# Design review of a minibinder against a Leptospira DUF7738 domain-containing protein

Target sequence, possibly a single domain of the protein: MKSILLSLCIFLLGANLFGKDVAKNKIQFLVEENFISLNDEPLQATLSEEYYVKVLGQYNLKENRPDGLYYTWDQLGIKVKEDPASKQINQISIYLTAGGTSTTKSPFKGKLTIMGKSLSSSASPSAWKNELICQQIFCAFKMDNQTVVTNLTSDQKKFQYVQITLP

Starting binder, 89 residues: MKDDYDDTIKALMKEFLKAIDENDYDEKELKQLKPIFFHQIDEMEEYFLEFSPKERKLFRKIKSYKNRNPNPSFKGFLKFLEKLVKEYQ

Here is the predicted structure of the unmutated complex.
Amino acid sequence: MKSILLSLCIFLLGANLFGKDVAKNKIQFLVEENFISLNDEPLQATLSEEYYVKVLGQYNLKENRPDGLYYTWDQLGIKVKEDPASKQINQISIYLTAGGTSTTKSPFKGKLTIMGKSLSSSASPSAWKNELICQQIFCAFKMDNQTVVTNLTSDQKKFQYVQITLP
Amino acid sequence: MKDDYDDTIKALMKEFLKAIDENDYDEKELKQLKPIFFHQIDEMEEYFLEFSPKERKLFRKIKSYKNRNPNPSFKGFLKFLEKLVKEYQ
């Protein structure tokens, strides 16, 4: 009798853990002039990688580079950079095109809204010409209080990634 | 092949100064040239060991400026670039 009850508890715990997995298309970034959020929670440069693990699940790659420590979620199209002195995340990269140098294995499939417009992996840079200033493939969004840059693909037909520097 | 290819960071600084001088950018556009410049510098970090010693020194000065001034004014940024281009003639 007690063995059956223990088995049921283990089964219920397993079901609960499955229900807590982060779905790739449920992740939402919102970038506005005066705030940035992930899944409706404000992002600040005071958050550590533990916060991002709680929200995004476990990263699959951790890299120590000369300019900081990088954590990558290859299946989500997300990479974050930790400042080595503060141990806080101050940069978020959202990859919209996979299959280039220093990219994720999959593009971001969640929702990214910048300046009130949806920016997806299928977005055309020409449709964003009024919101961007570019020097070749290196572009910035025209925002006064946010630092948001993006690289285009080499043919300039797609967005490679968007990078947000948290203040 | 020691001309334009060996002076990558110097050429980038000159291209930005030239673009600012030759174009009639409005104030909002001028403010965005700063993050574009630093983003390009950051993208070059993986090639740091391939820079000449002179270019490595220039790279380090730019990164040091960024670290001391995480959000510099555009006017201050422009004066910094002009000073560096003159210093590295």
């Amino acid at each position: 009798m007690k063995s059956i009850l223990l088995s049921l508890c283990i089964f219920l715990l397993g079901a609960n853990l499955f229900g807590k997995d982060v779905a790739k298309n449920k992740i939402q970034f919102l970038v506005e002039e005066n705030f940035i959020s992930l899944n409706d929670e404000p992002l600040q440069a005071t958050l550590s990688e533990e916060y991002y693990v709680k929200v995004l699940g476990q990263y699959n790659l951790k890299e120590n580079r000369p300019d900081g420590l990088y954590y990558t979620w290859d299946q989500l199209g997300i990479k974050v950079k930790e400042d080595p002195a503060s141990k806080q995340i101050n940069q978020i990269s959202i990859y919209l095109t996979a299959g280039g140098t220093s990219t994720t294995k999959s593009p971001f499939k969640g929702k990214l809204t910048i300046m009130g417009k949806s920016l997806s992996s299928s977005a055309s840079p020409s449709a964003w010409k009024n919101e961007l200033i570019c020097q070749q493939i290196f572009c910035a969004f025209k925002m006064d209080n946010q630092t948001v840059v993006t690289n285009l693909t080499s043919d300039q037909k797609k967005f490679q990634y968007v990078q947000i520097t948290l203040p | 092949m020691k001309d334009d290819y060996d002076d990558t960071i110097k050429a980038l600084m000159k291209e930005f100064l030239k673009a600012i001088d030759e174009n009639d950018y409005d104030e909002k556009e001028l403010k965005q040239l700063k993050p574009i410049f630093f983003h390009q510098i950051d993208e070059m970090e993986e090639y740091f060991l391939e820079f000449s010693p002179k270019e490595r020194k220039l790279f380090r000065k730019i990164k040091s400026y960024k670290n001391r001034n995480p959000n510099p004014s555009f006017k201050g940024f422009l004066k910094f670039l002009e000073k560096l281009v003159k210093e590295y003639q």

The site lay across target strands and adjoining loops. The strands offered nonpolar and aromatic side chains, including Ile133, Phe138, Val149 and Tyr161, among polar ones such as Asn151 and Gln163. The loops carried the charged Asp67, Lys142 and Asp144.

All structures and binding outcomes described here were computed predictions, not measurements. The starting binder, which could not be placed reliably on the target, served as the first running best.

(1) With p.Glu29Trp in helix 2, the mutant was inferior by the score. Neither the glutamate nor the bulky tryptophan version had a dependable placement, so contacts could not explain the difference.

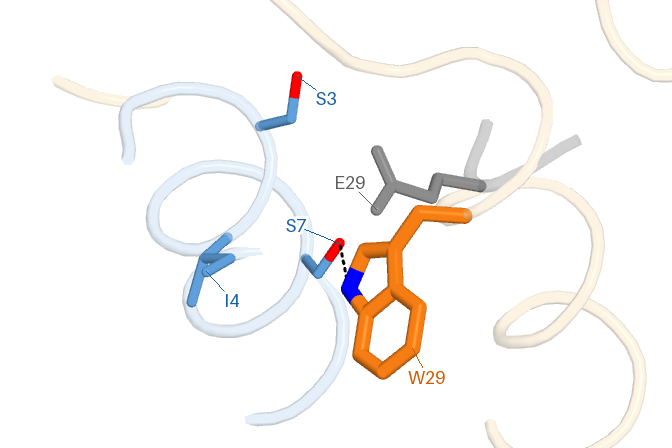
The p.Glu29Trp overlay near target Ser3, Ile4 and Ser7, with the old side chain gray, the new one orange and target residues blue. The close-ups each come from a single predicted structure, whose polar contacts are dashed; some don't hold up in repeat predictions, and the text doesn't count them.

(2) The loop change p.Glu46Ala left the score about level and was not kept. Alanine removed a negative charge but formed no lasting contact with the target.

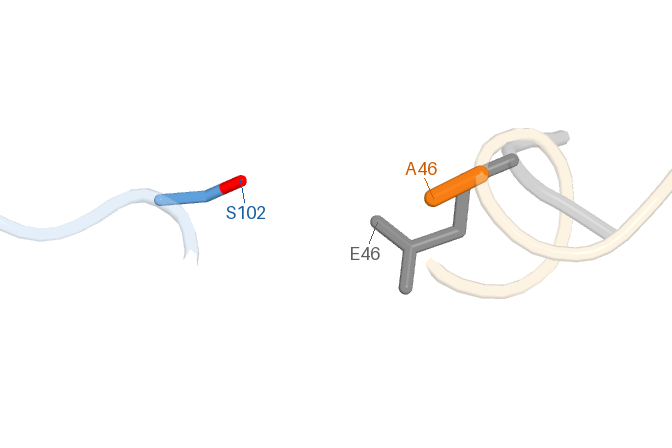
The p.Glu46Ala change beside target Ser102.

(3) Reversing a helix 2 charge with p.Glu29Lys gave an inferior mutant by the score. The binder's position remained uncertain, leaving no contacts to interpret.

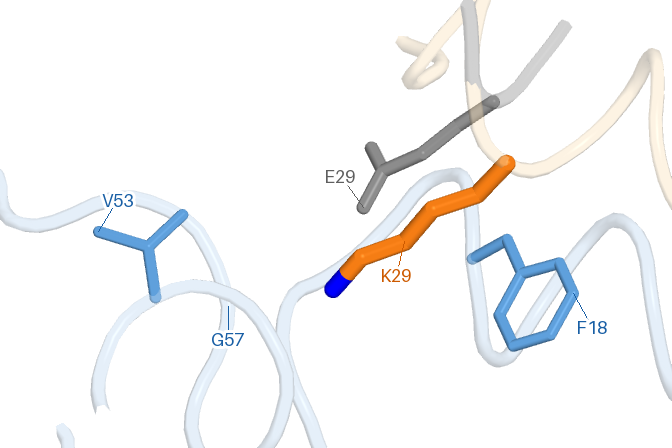
The p.Glu29Lys overlay with target Phe18, Val53 and Gly57.

(4) With p.His39Phe in helix 2, the modelled interface improved greatly, and this mutant became the running best. The previously unsettled binder took a defined position, with its Phe39 against target Phe138, Val149, Thr150, Asn151, Tyr161 and Gln163. A wholly nonpolar ring probably suited this partly aromatic patch better than histidine, whose nitrogens need hydrogen-bond partners when buried.

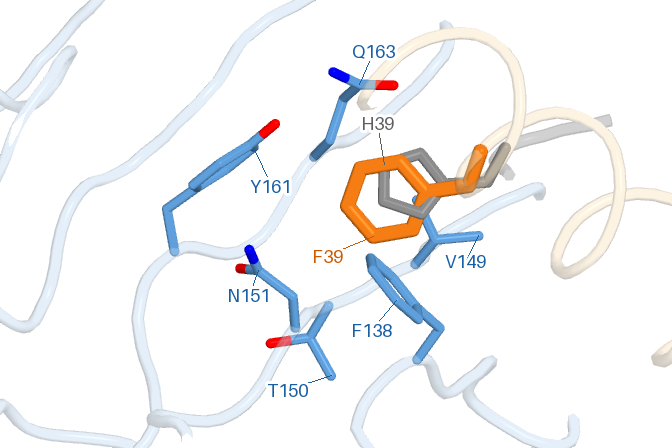
The p.His39Phe change among target Phe138, Val149, Asn151 and Tyr161.

(5) The mutant p.Phe16Ser/p.Lys31His/p.Ile36Ser/p.Phe39Tyr was far inferior by the score. In the running best, Phe16 in helix 1 had rested on target Gln135. In helix 2, Lys31 had hydrogen-bonded to the target's Asp144 backbone, Ile36 had covered target Ile133 and Phe138 through Ala140, and Phe39 had occupied its patch. No reliable placement survived, plausibly because nonpolar packing was lost, though no single change could be blamed.

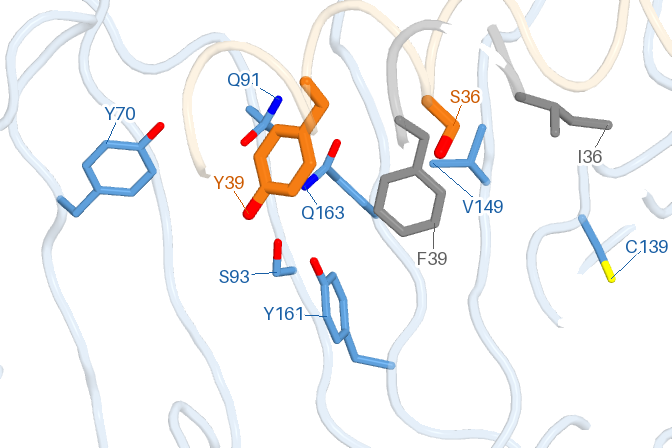
The p.Ile36Ser/p.Phe39Tyr changes laid onto the earlier pose, near target Cys139, Val149 and Tyr161.

(6) Under p.Leu17Ile/p.Gln32Ala/p.Glu46Ala/p.Ser73Thr, the modelled interface deteriorated. Gln32 in helix 2 had lain against target Ile133, Ala140 and Lys142 and hydrogen-bonded to the Met143 backbone, whereas alanine only grazed Ile133 and Ala140. Binder loop position 46 lost a faint contact with target Ser102, while positions 17 (helix 1) and 73 (a loop) stayed out of steady contact. Shortening residue 32 was the likeliest cause, but was not tested alone.

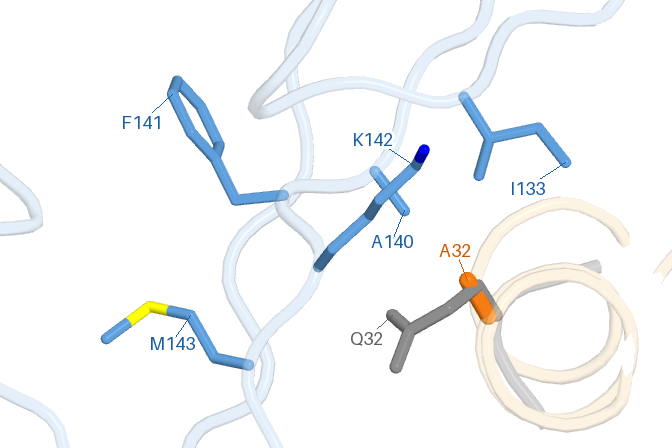
The p.Gln32Ala change facing target Ile133, Ala140, Lys142 and Met143.

(7) In helix 3, p.Lys63Tyr proved far inferior by the score. The lysine had made no stable target contact, yet with tyrosine the binder lost its defined position. The contacts did not explain this.

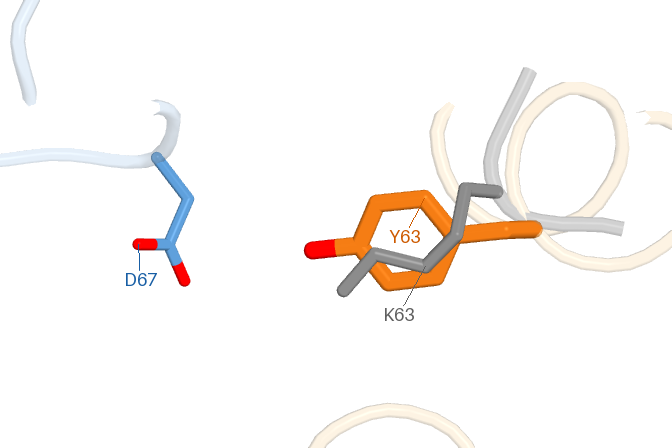
The p.Lys63Tyr change laid onto the earlier pose, near target Asp67.

(8) The helix 2 change p.Asp42Gln improved the modelled interface and was carried forward. Aspartate had found no steady partner, while glutamine lightly touched target Gln91, Tyr161 and Gln163. Longer reach and a neutral amide may have suited these uncharged polar groups, although binder Leu33 lost its contact with target Ile133.

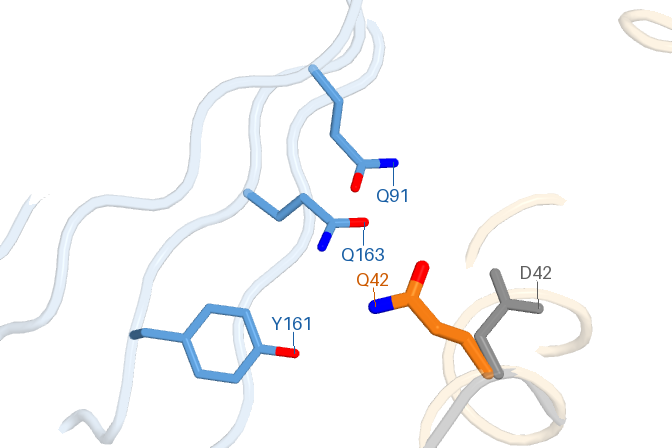
The p.Asp42Gln change with target Gln91, Tyr161 and Gln163.

(9) After p.Ile36Val in helix 2, the score was essentially unchanged, and isoleucine stayed. Valine still met target Gln135 and Phe138 through Ala140, but no longer Ile133, which binder Leu33 picked up, perhaps in compensation. Contacts from binder Phe16 to target Gln135 and binder Gln32 to target Ala140 also lapsed, as did binder Tyr25's hydrogen bond to Gln135.

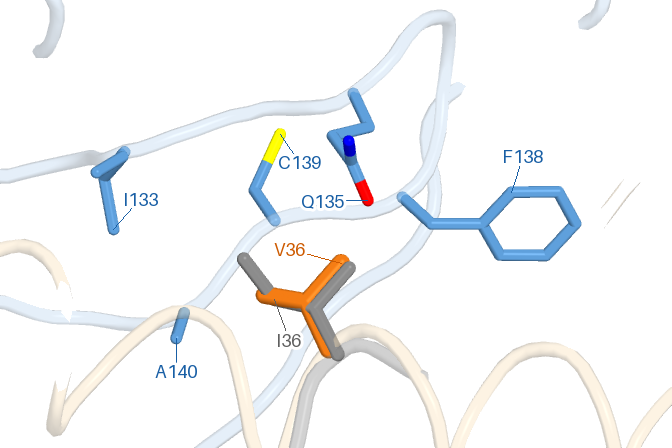
The p.Ile36Val change beside target Ile133, Gln135, Phe138 and Ala140.

(10) With p.Glu15Asp/p.Glu29Asn/p.Phe39Tyr/p.Gln40Asn, the modelled interface deteriorated sharply. Glu15 in helix 1 had only brushed target Gln136, but in helix 2, Glu29 had formed a salt bridge with target Lys142, and Phe39 and Gln40 had both leaned on target Phe138. The mutant could not be placed with confidence. Both mutants bearing Tyr39 fared badly, suggesting a cost for burying its hydroxyl, but neither isolated that change.

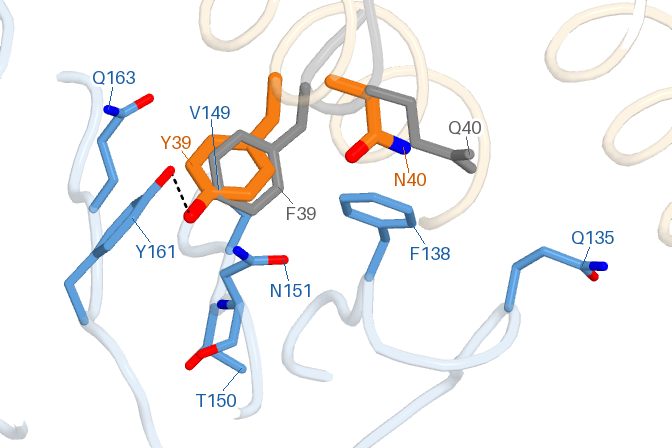
The p.Phe39Tyr/p.Gln40Asn changes with target Gln135, Phe138, Val149 and Tyr161.

(11) The pair p.Tyr25Phe/p.Lys31Pro scored about the same as the running best and was set aside. Without its hydroxyl, binder loop residue 25 lost the hydrogen bond to target Gln135, and it also left target Ile133. In helix 2, proline gave up a faint contact with target Asp144, and Lys28 came away from target Lys142. These contacts appeared dispensable.

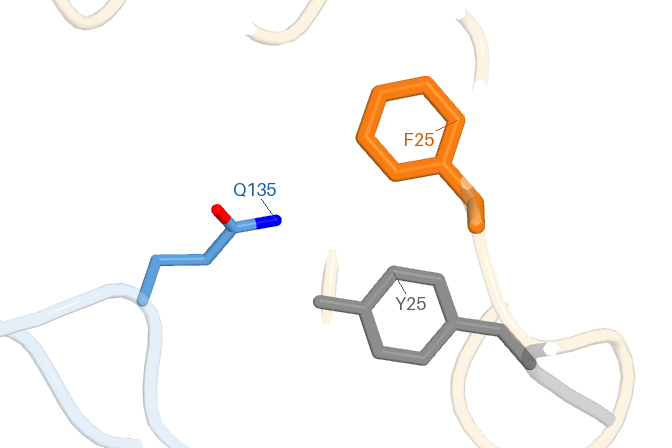
The p.Tyr25Phe overlay beside target Gln135.

(12) Combining p.Phe16Gln/p.Lys28Arg/p.Glu29Trp/p.Phe39Met produced a greatly inferior mutant by the score. These helix 1 and helix 2 residues had engaged target Gln135, Lys142, Ile133 and the Phe138 patch, and without them the placement became unreliable. Flexible methionine may have been a poor substitute for the flat ring, but the accompanying changes confounded that reading.

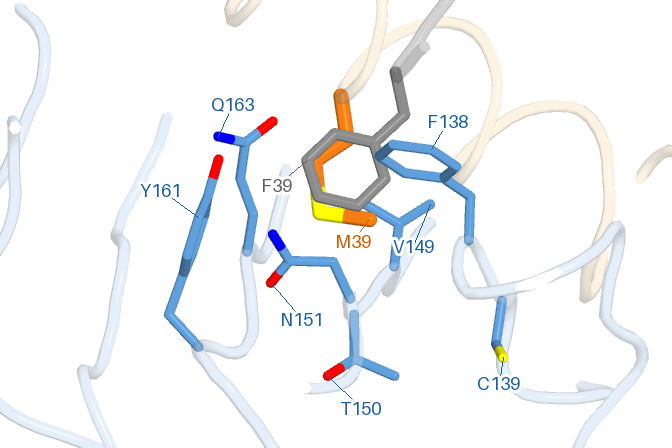
The p.Phe39Met change laid onto the earlier pose, among target Phe138, Val149 and Tyr161.

(13) At the end of helix 2, p.Glu45Ser made little difference to the score and was not adopted. Glutamate had sat near the like charge of target Asp67, whereas serine hydrogen-bonded to it. Binder Gln42 gained a hydrogen bond to target Tyr70, but binder Glu43 slipped off target Phe138, possibly offsetting the gains.

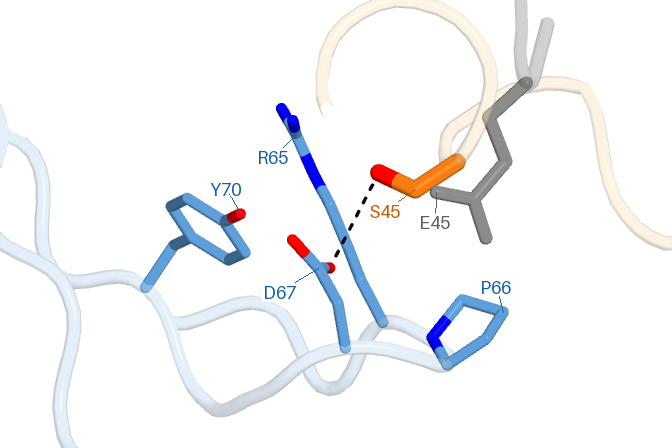
The p.Glu45Ser change near target Arg65, Pro66, Asp67 and Tyr70.

(14) The mutant p.Gln32Leu/p.Glu46Arg was superior by the score and became the running best. Leu32 in helix 2 kept glutamine's packing against target Ile133, Ala140 and Lys142 without the bond to Met143. Taken with the alanine mutant, this suggested that bulk mattered more there than hydrogen bonding. Binder loop residue 46 still only skimmed target Ser102. Elsewhere, binder Lys28 traded target Lys142 for a salt bridge with Asp144, binder Leu33 regained target Ile133, and binder Tyr25 lost its bond to target Gln135. Neither change could be credited separately.

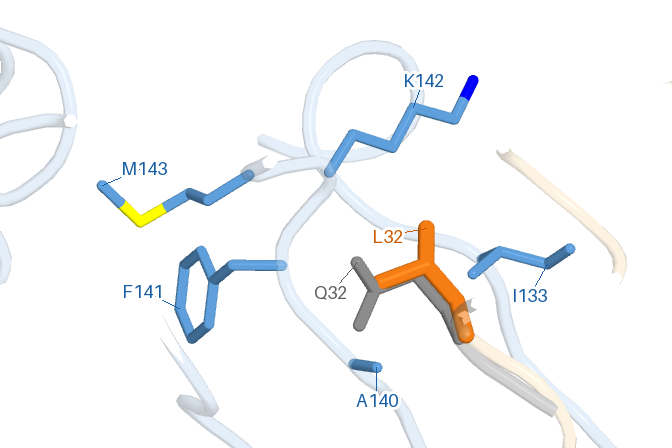
The p.Gln32Leu change facing target Ile133, Ala140 and Lys142.

(15) With the loop change p.Phe48Tyr, the score held roughly steady, and phenylalanine was retained. Neither ring touched the target consistently, so the added hydroxyl apparently had little to offer.

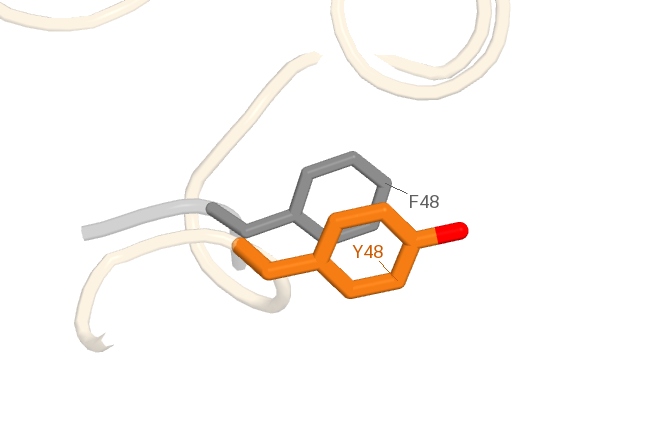
The p.Phe48Tyr change, with no target residue near enough to draw.

(16) On introducing p.Glu43Arg in helix 2, the modelled interface deteriorated severely. Glutamate had lain against target Phe138 and Tyr161 and hydrogen-bonded to the latter, while arginine kept only Phe138. The position probably needed a compact hydrogen-bond acceptor, a role that arginine's long, positive side chain could not fill.

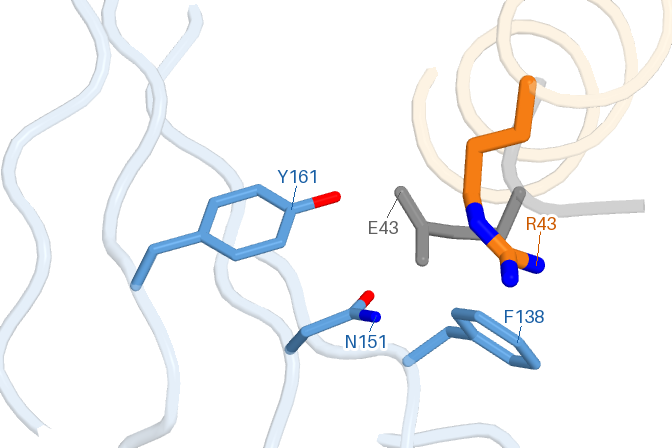
The p.Glu43Arg change beside target Phe138, Asn151 and Tyr161.

(17) Together, p.Pro35Ala/p.Glu43Gln/p.Glu45Ser/p.Lys63Tyr improved the modelled interface and were kept. In helix 2, Ala35 touched target Thr147 more lightly than proline had, but may have favored a regular helix. Binder Gln43 preserved the bond to target Tyr161 and added one to Asn151. Binder Ser45 and helix 3's Tyr63 both hydrogen-bonded to target Asp67, and binder Lys31, Gln42 and Arg46 gained bonds to target Asp144, Tyr70 and Ser102, respectively. Binder Tyr25 left target Ile133. Alone in earlier backgrounds, Ser45 had been neutral and Tyr63 very harmful. Removing Glu45 perhaps let the tyrosine approach Asp67, although no mutant isolated that pairing.

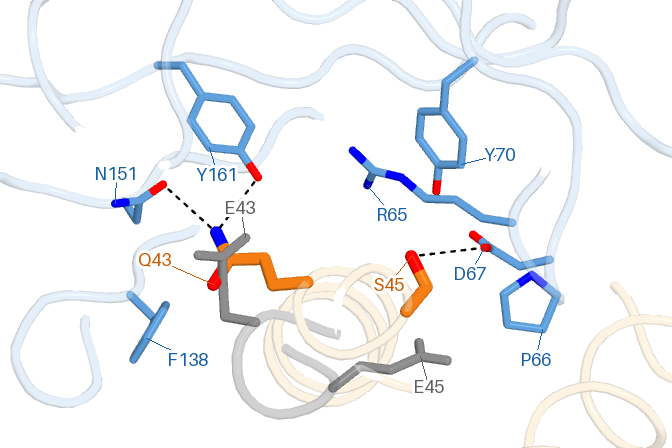
The p.Glu43Gln/p.Glu45Ser changes with target Pro66, Asp67, Phe138, Asn151 and Tyr161.

This last mutant was the best overall, far superior to the start by the score and with a confidently predicted interface. It carried p.Gln32Leu/p.Pro35Ala/p.His39Phe/p.Asp42Gln/p.Glu43Gln/p.Glu45Ser/p.Glu46Arg/p.Lys63Tyr.

Final binder: MKDDYDDTIKALMKEFLKAIDENDYDEKELKLLKAIFFFQIQQMSRYFLEFSPKERKLFRKIYSYKNRNPNPSFKGFLKFLEKLVKEYQ

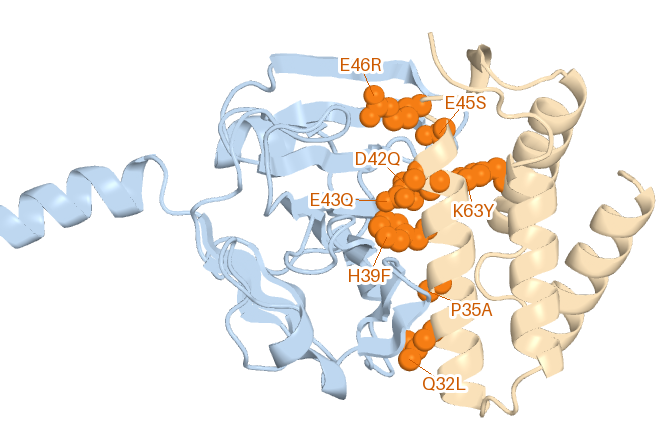
The final complex, with the target pale blue, the binder pale orange and side chains that differ from the start as orange spheres.

The predictions favored a binder that laid the nonpolar face of helix 2 across the target strands. Binder Phe39, against target Phe138, Val149 and Tyr161, had the clearest support. Aliphatic side chains at binder positions 32, 33 and 36 extended that face over target Ile133 and Ala140, with valine tolerated at 36.

Beside this core, the predictions favored neutral hydrogen-bonding groups: binder Gln42 toward target Tyr70, Gln91 and Gln163, and binder Gln43 toward target Asn151 and Tyr161. At the edges, binder Lys28 paired with target Asp144 and binder Arg46 with target Ser102, while binder Ser45 and Tyr63, facing target Asp67, were favored only within a combination. The predictions argued against arginine at binder position 43 and against introducing Tyr63 alone. Less certainly, because the changes came in groups, they also disfavored alanine at 32, serine at 36, and tyrosine or methionine at 39.